Q: The target is a GCN5 family acetyltransferase from Thiomicrospira aerophila: MTHNGSFNQEKSNYSLHHETIRFSPKLAQLCKQAKQRKPQQGDQVFWLEHDSQALGLLRLRPLDGPDQGWLLRGLWVHPAWREQGLGSYLVASAIKDIQNINPLPIYAMATNQLDGFYQRLGFERLMDHNSPTSLQIQSKWQIWIYPS

The starting binder is a nanobody, numbered sequentially along its chain: QVQLQESGGGLVQPGGSLRLSCAASGLTFRTYAMGWFRQAPGKEREFVAMIEPVFSVADYADSVKGRFTISRDNGKNTVYLQMDSLKPEDTAVYYCAASSRPGLDLSKPSYYDSWGQGTQVTVSS

Here is the predicted structure of the unmutated complex.
Amino acid sequence: MTHNGSFNQEKSNYSLHHETIRFSPKLAQLCKQAKQRKPQQGDQVFWLEHDSQALGLLRLRPLDGPDQGWLLRGLWVHPAWREQGLGSYLVASAIKDIQNINPLPIYAMATNQLDGFYQRLGFERLMDHNSPTSLQIQSKWQIWIYPS
Amino acid sequence: QVQLQESGGGLVQPGGSLRLSCAASGLTFRTYAMGWFRQAPGKEREFVAMIEPVFSVADYADSVKGRFTISRDNGKNTVYLQMDSLKPEDTAVYYCAASSRPGLDLSKPSYYDSWGQGTQVTVSS
Repeated sequence: MTHNGSFNQEKSNYSLHHETIRFSPKLAQLCKQAKQRKPQQGDQVFWLEHDSQALGLLRLRPLDGPDQGWLLRGLWVHPAWREQGLGSYLVASAIKDIQNINPLPIYAMATNQLDGFYQRLGFERLMDHNSPTSLQIQSKWQIWIYPS
Repeated sequence: QVQLQESGGGLVQPGGSLRLSCAASGLTFRTYAMGWFRQAPGKEREFVAMIEPVFSVADYADSVKGRFTISRDNGKNTVYLQMDSLKPEDTAVYYCAASSRPGLDLSKPSYYDSWGQGTQVTVSS
């Protein structure tokens, strides 16, 4: 439905690509720009194009085992295009598409700098209360879940 | 700080198996990505496998996919490399490495913070 923004304007200016088995040269170049590894077998990769320029990407990686889900990784938007809601659009679009295909939970790992970002997108933070080292010294990785 | 010690190398015939271990000393092992690299004589150190913290998602070099399996045991602060269907081309010194930055392209050695001393694997009849 709506992604909490002016998506009509953004849609007319952007092409959203979803690649799963073959990964295009433009995507490979975008991964290099983002300092990320090329996509691996099983990845669901979403990336944005505007005026023939690749501007941002994310990937959903399958977690093994029954009832596991998807791990959201590699969310990146080209620095020149940040602050325009493209990251939120990418995540919202990936959630919509993957839940139509396989409605499993989506996990993300992030530092606390992204707390508001994931919360506004409907993710919930997971708390680890079961490990002595979780009192512990706060792990720099916070885990977010979008329930299925 | 993390200190890494590899073990399990040795001589094996083609088609054989070995399991490498890397014991890490450090308080926050479970927050690190772990990797294995190898270096044959006269060649550059090359990526073999990596495993992410938390969800333990693994990635492999194309040359070892289907034959090697990386795993981790956070309770023992240890990462493993199970190597099956070994070939003479797998002969190398194998190095364990740790990275505090799992979001980067961890097929590149420059993104790892700590390295082990290496263990020799030789595949020969």

How does it sit on the target?

A: Everything said here about structures, outcomes and binding is computed rather than measured. In CDR2, Val54 and Phe55 rest on a hydrophobic patch formed by target Leu63, Leu71, Tyr107, Met109 and Ile143. Binder Glu52 forms a salt bridge with target Arg73, and binder Asp59 with target Arg37 and Arg61. CDR1 and CDR3 meet target Trp141, and CDR3 also follows the target's Lys35–Arg37 loop.

Q: What happens with the binder substitutions Glu52→Gln and Leu104→Phe?

A: Glu52 pairs with target Arg73, while Leu104 only grazes target Lys35. The mutant scores far below the starting design and has no reliable pose. Neutralizing the salt bridge is a plausible cause, though the larger ring may contribute.

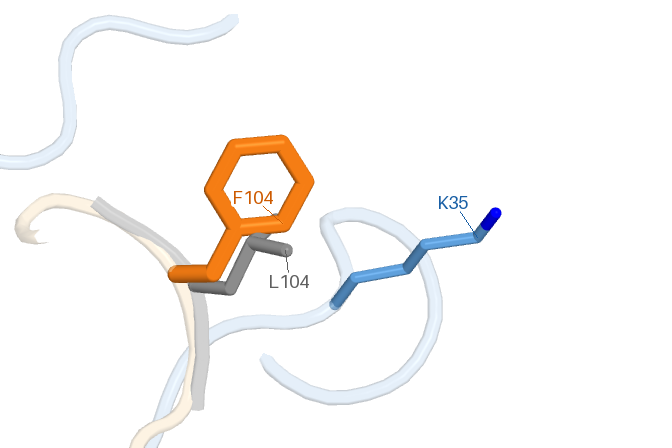
Leu104→Phe near target Lys35, overlaid on the earlier pose, with the old side chain gray, the new one orange and target residues blue. Each close-up shows one of several predicted models, with close polar atoms joined by dashes; the text follows the consensus of the predictions, so the two can differ.

Q: And Arg30→Ser with Lys108→Gln?

A: Arg30 in CDR1 brushes target Gln136, and Lys108 in CDR3 has no lasting contact. This pair scores above the start and becomes the incumbent, the design that further substitutions build on. Ser30 skims target Ile137 and Gln138, and Gln108 has no steady partner, so contacts explain little. Shedding two positive charges may suit this arginine- and lysine-rich site.

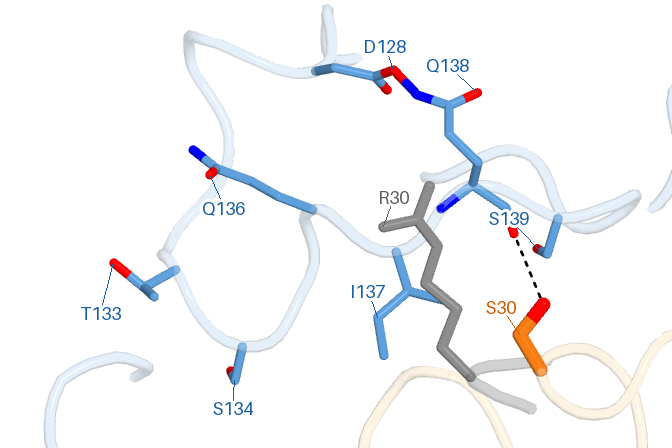
Arg30→Ser beside target Gln136, Ile137 and Gln138.

Q: How about Phe55→His, Asp59→Leu and Ser107→Ala?

A: Phe55 covers the hydrophobic patch. Asp59 and Ser107 hold target Arg37 through a salt bridge and a hydrogen bond, respectively. The mutant scores far below the incumbent, with no dependable placement. It probably gives up polar bonds and hydrophobic packing together.

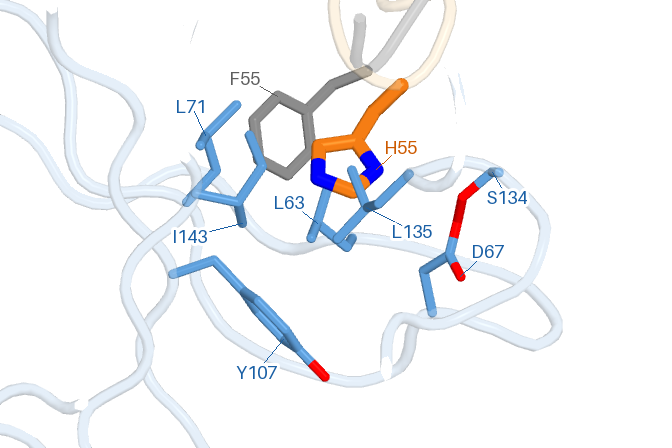
Phe55→His on the earlier pose, among target Leu63, Leu71, Tyr107 and Ile143.

Q: What of Ser30→Leu with Val57→Pro?

A: Ser30 lightly touches target Ile137 and Gln138, and Val57 leans on target Arg61. Scoring far below the incumbent, this mutant cannot be placed with confidence. Proline may distort the CDR2 backbone, but its effect is not separated from leucine's.

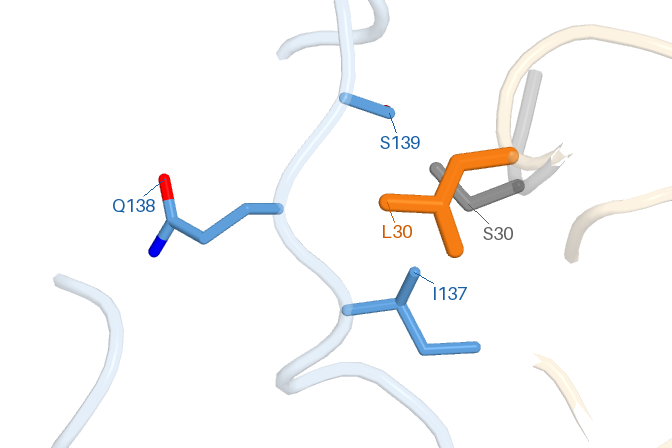
Ser30→Leu on the earlier pose, near target Ile137, Gln138 and Ser139.

Q: Suppose the substitutions are Phe55→Ile and Asp59→Trp?

A: Phe55 lies on the hydrophobic patch, and Asp59 against target Arg37 and Gln40. The result scores far below the incumbent, and its pose is uncertain. Isoleucine lacks the flat ring and tryptophan the negative charge, and either loss could matter.

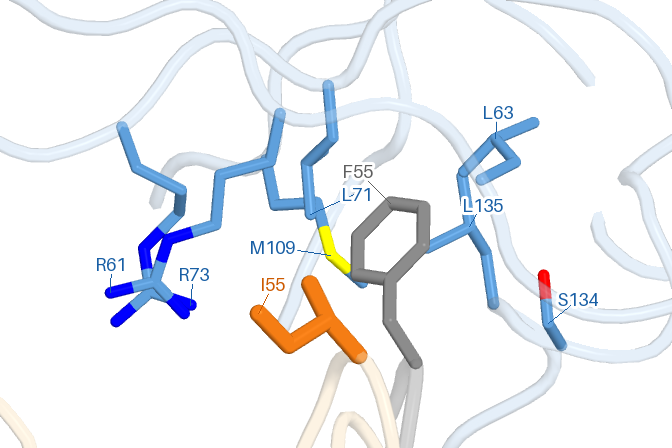
Phe55→Ile with target Leu63, Leu71 and Met109.

Q: What do Pro53→Val, Asp105→Trp and Tyr111→Ser do?

A: Pro53 grazes target Trp141. Asp105 makes a backbone hydrogen bond with target Lys35 and lies against Gln36 and Arg37, while binder Tyr111 rests on the same lysine. Together they score far below the incumbent, and no clear pose emerges. Tryptophan may crowd the target loop, and losing proline may loosen CDR2.

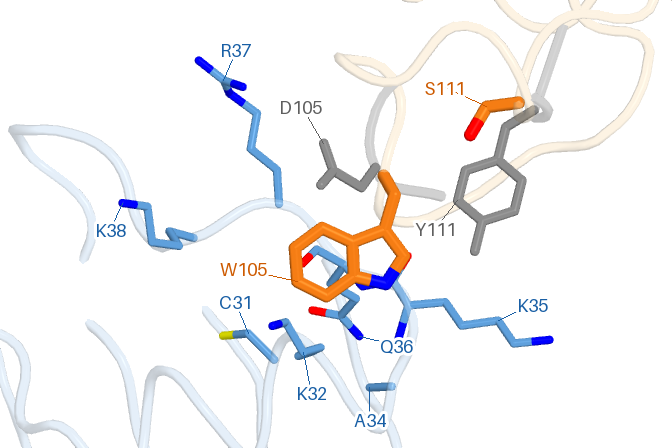
Asp105→Trp and Tyr111→Ser on the earlier pose, by target Lys35, Gln36 and Arg37.

Q: And Gly103→Tyr with Asp105→Ile?

A: Gly103 just reaches target Lys35, Gln36 and Arg73, near where Asp105 meets the target loop. This mutant also scores far below the incumbent, without a trustworthy pose. Trading a flexible glycine and an acid for bulky, uncharged residues likely fits this basic surface poorly.

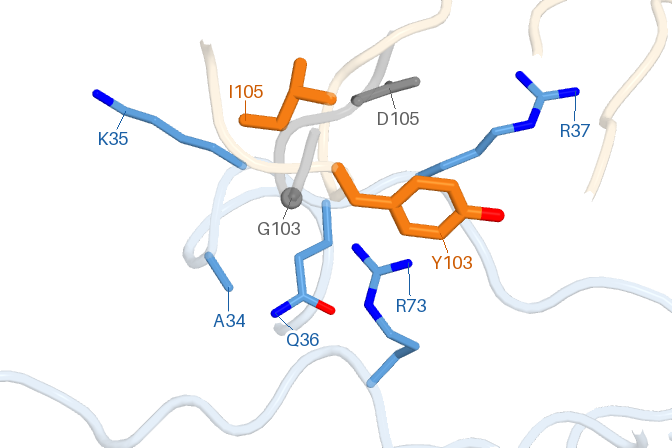
Gly103→Tyr and Asp105→Ile on the earlier pose, near target Lys35, Gln36, Arg37 and Arg73.

Q: How does Val54→Trp with Phe55→Trp fare?

A: Val54 touches target Met109, Trp141 and Ile143, next to Phe55 on the hydrophobic patch. The double tryptophan scores far below the incumbent. Its placement is unresolved, but two large adjacent rings may be more than the patch can accommodate.

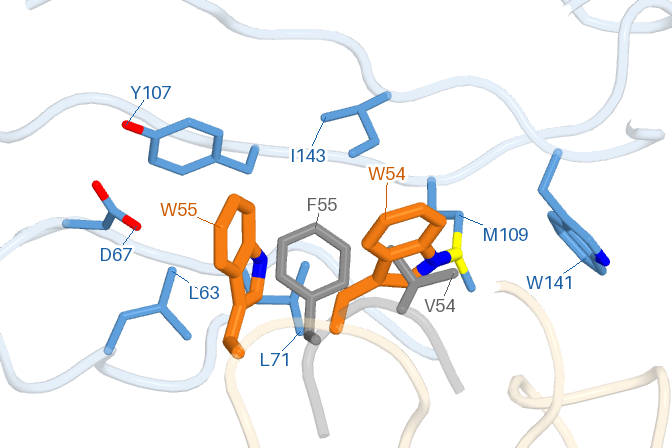
Val54→Trp and Phe55→Trp among target Leu71, Tyr107, Met109, Trp141 and Ile143.

Q: What about Ser30→Lys and Leu104→Ile?

A: Both old residues make glancing contacts, Ser30 with target Ile137 and Gln138, and Leu104 with target Lys35. The pair scores far below the incumbent, with no settled pose. Such light contacts do not explain the drop, though restored positive charge or isoleucine's branching near the backbone might.

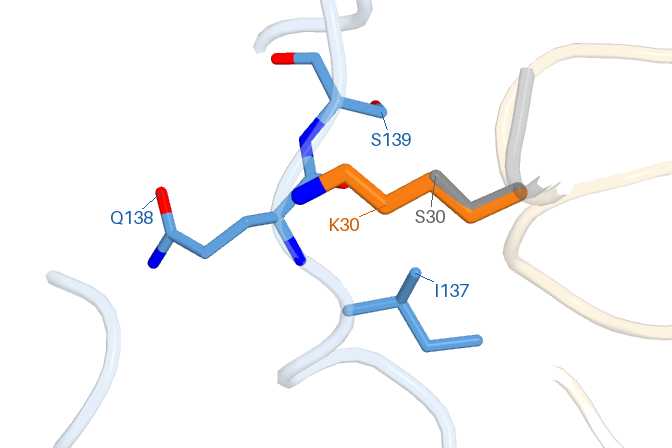
Ser30→Lys on the earlier pose, beside target Ile137, Gln138 and Ser139.

Q: And Thr31→Asn with Tyr111→His?

A: Thr31 sits against target Ser139 and Lys140, and Tyr111 against target Lys35. This one scores below the incumbent. Asn31 gains hydrogen bonds to Ser139 and the Lys140 backbone, and binder Pro53 reaches target Met109, but His111 has no steady contact. The change at 111 may outweigh those gains, although the contacts do not settle it.

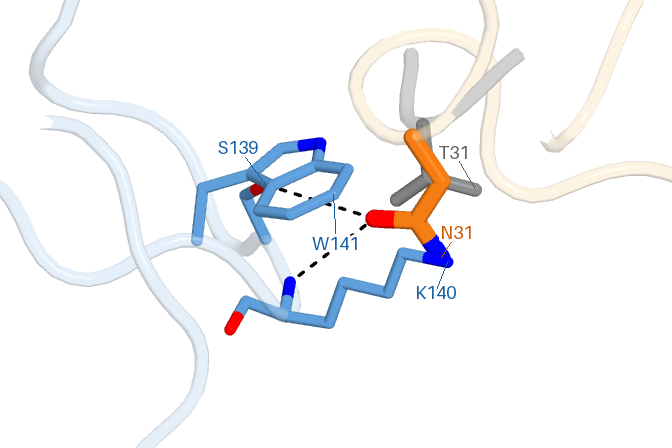
Thr31→Asn with target Ser139, Lys140 and Trp141.

Q: What comes of Thr31→Gln, Phe55→Leu and Gly103→Leu?

A: Thr31 meets target Ser139 and Lys140, Phe55 the hydrophobic patch, and Gly103 the edges of target Lys35, Gln36 and Arg73. The trio scores far below the incumbent and lacks a reliable pose. Losing the ring or crowding the glycine position could be responsible.

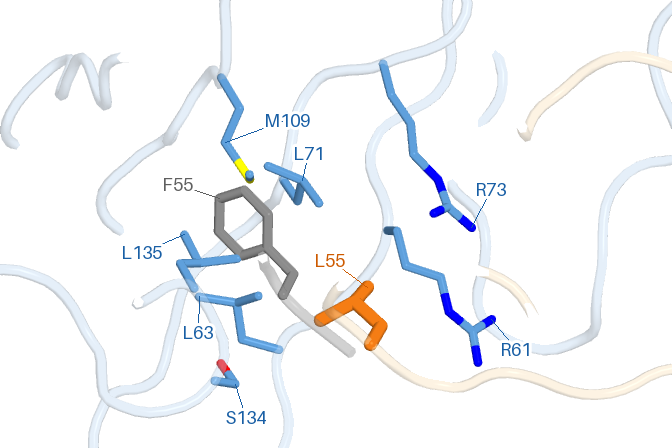
Phe55→Leu near target Leu63, Leu71 and Met109.

Q: How about Gly103→His with Leu104→Phe?

A: Both old residues brush target Lys35, and the glycine also skims target Gln36 and Arg73. Again the mutant scores far below the incumbent, with its placement in doubt. This stretch of CDR3 may have little room for rings.

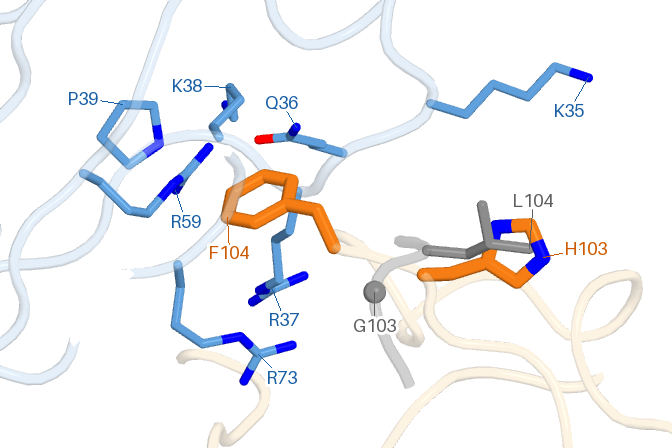
Gly103→His and Leu104→Phe on the earlier pose, by target Lys35, Gln36 and Arg73.

Q: What happens with Thr31→Asn and Ser107→Thr?

A: Thr31 lies against target Ser139 and Lys140, and Ser107 hydrogen-bonds to target Arg37. The mutant scores above the incumbent and replaces it. Asn31 bonds to Ser139 and the Lys140 backbone, and through its own backbone to target Trp141. Thr107 still touches Arg37 but loses the hydrogen bond. Binder Pro53 takes over from Phe55 on target Met109, and binder Val57 reaches target Leu71. The new bonds probably help, but Asn31 also appears in the lower-scoring His111 mutant, so its companion substitution matters.

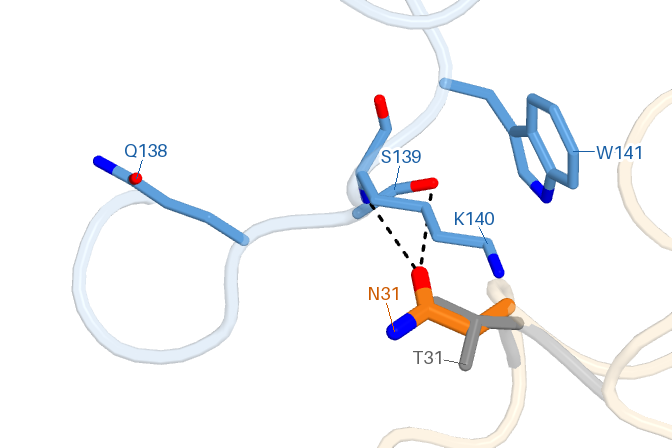
Thr31→Asn beside target Gln138, Ser139, Lys140 and Trp141.

Q: And Asn31→Arg, Thr107→Ser and Tyr111→Asp?

A: Asn31 bonds along target Ser139–Trp141, Thr107 touches target Arg37, and Tyr111 now only grazes target Lys35. Scoring above the incumbent, this mutant takes its place. The pose shifts, with Arg31 lying against target Gln136 and Trp141 and hydrogen-bonding to Ser139 and Trp141. Ser107 stays on Arg37, and Asp111 has no steady partner.

Binder Thr28, Phe47 and Glu52 gain contacts with target Leu135, Arg37 and Met109, respectively, while binder Pro53, Val54 and Phe55 lose some packing. Arginine's reach and aspartate's charge near a basic site may both help, but neither is tested alone.

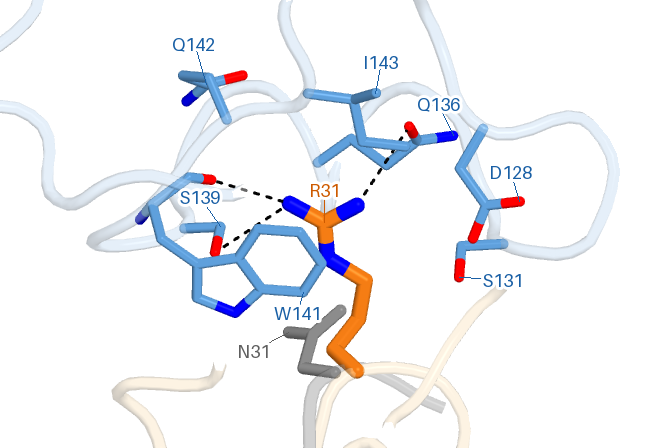
Asn31→Arg near target Gln136, Ser139 and Trp141, with the old binder overlaid on the new pose.

Q: What about Arg31→Asn with Ser100→Arg?

A: Arg31 engages target Gln136, Ser139 and Trp141, and Ser100 brushes that tryptophan. The pair scores far below the incumbent. Asn31 keeps only a backbone bond to Trp141, and Arg100 merely skims target Gln138, Ser139 and Trp141. Binder Thr28 leaves target Leu135, and binder Val54 leaves target Met109. Since an earlier incumbent carries Asn31, the cause may be Arg100, or asparagine fitting the shifted pose less well.

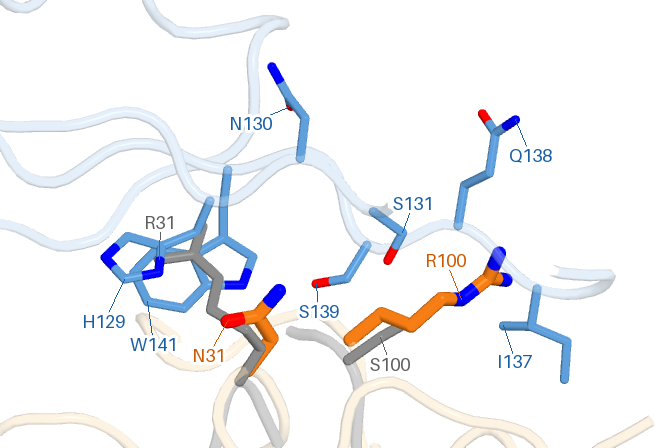
Arg31→Asn and Ser100→Arg with target Gln138, Ser139 and Trp141.

Q: Which design is best overall?

A: The one carrying Arg30→Ser, Thr31→Arg, Lys108→Gln and Tyr111→Asp. It scores far above the start, and its interface is predicted with moderate confidence.

Its sequence is: QVQLQESGGGLVQPGGSLRLSCAASGLTFSRYAMGWFRQAPGKEREFVAMIEPVFSVADYADSVKGRFTISRDNGKNTVYLQMDSLKPEDTAVYYCAASSRPGLDLSQPSDYDSWGQGTQVTVSS

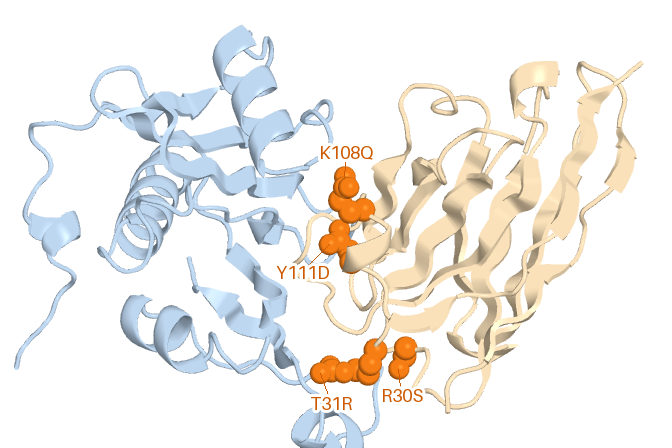
The final complex, with the target pale blue, the binder pale orange and side chains that differ from the start as orange spheres.

Q: So what does this target want from a binder?

A: The predictions favor a hydrophobic CDR2, with compact Val54 and Val57 flanking aromatic Phe55 on the target's strands. They favor acids at binder positions 52, 59 and 105, facing target Arg37, Arg61 and Arg73. Position 31 suits a long hydrogen-bonding side chain that reaches target Ser139 and Trp141, while 30 and 107 suit small polar ones.

They disfavor removing those acids, replacing Phe55, putting proline at 57 or adding bulk at Gly103. Every mutant combines substitutions, so each single-position preference remains an inference.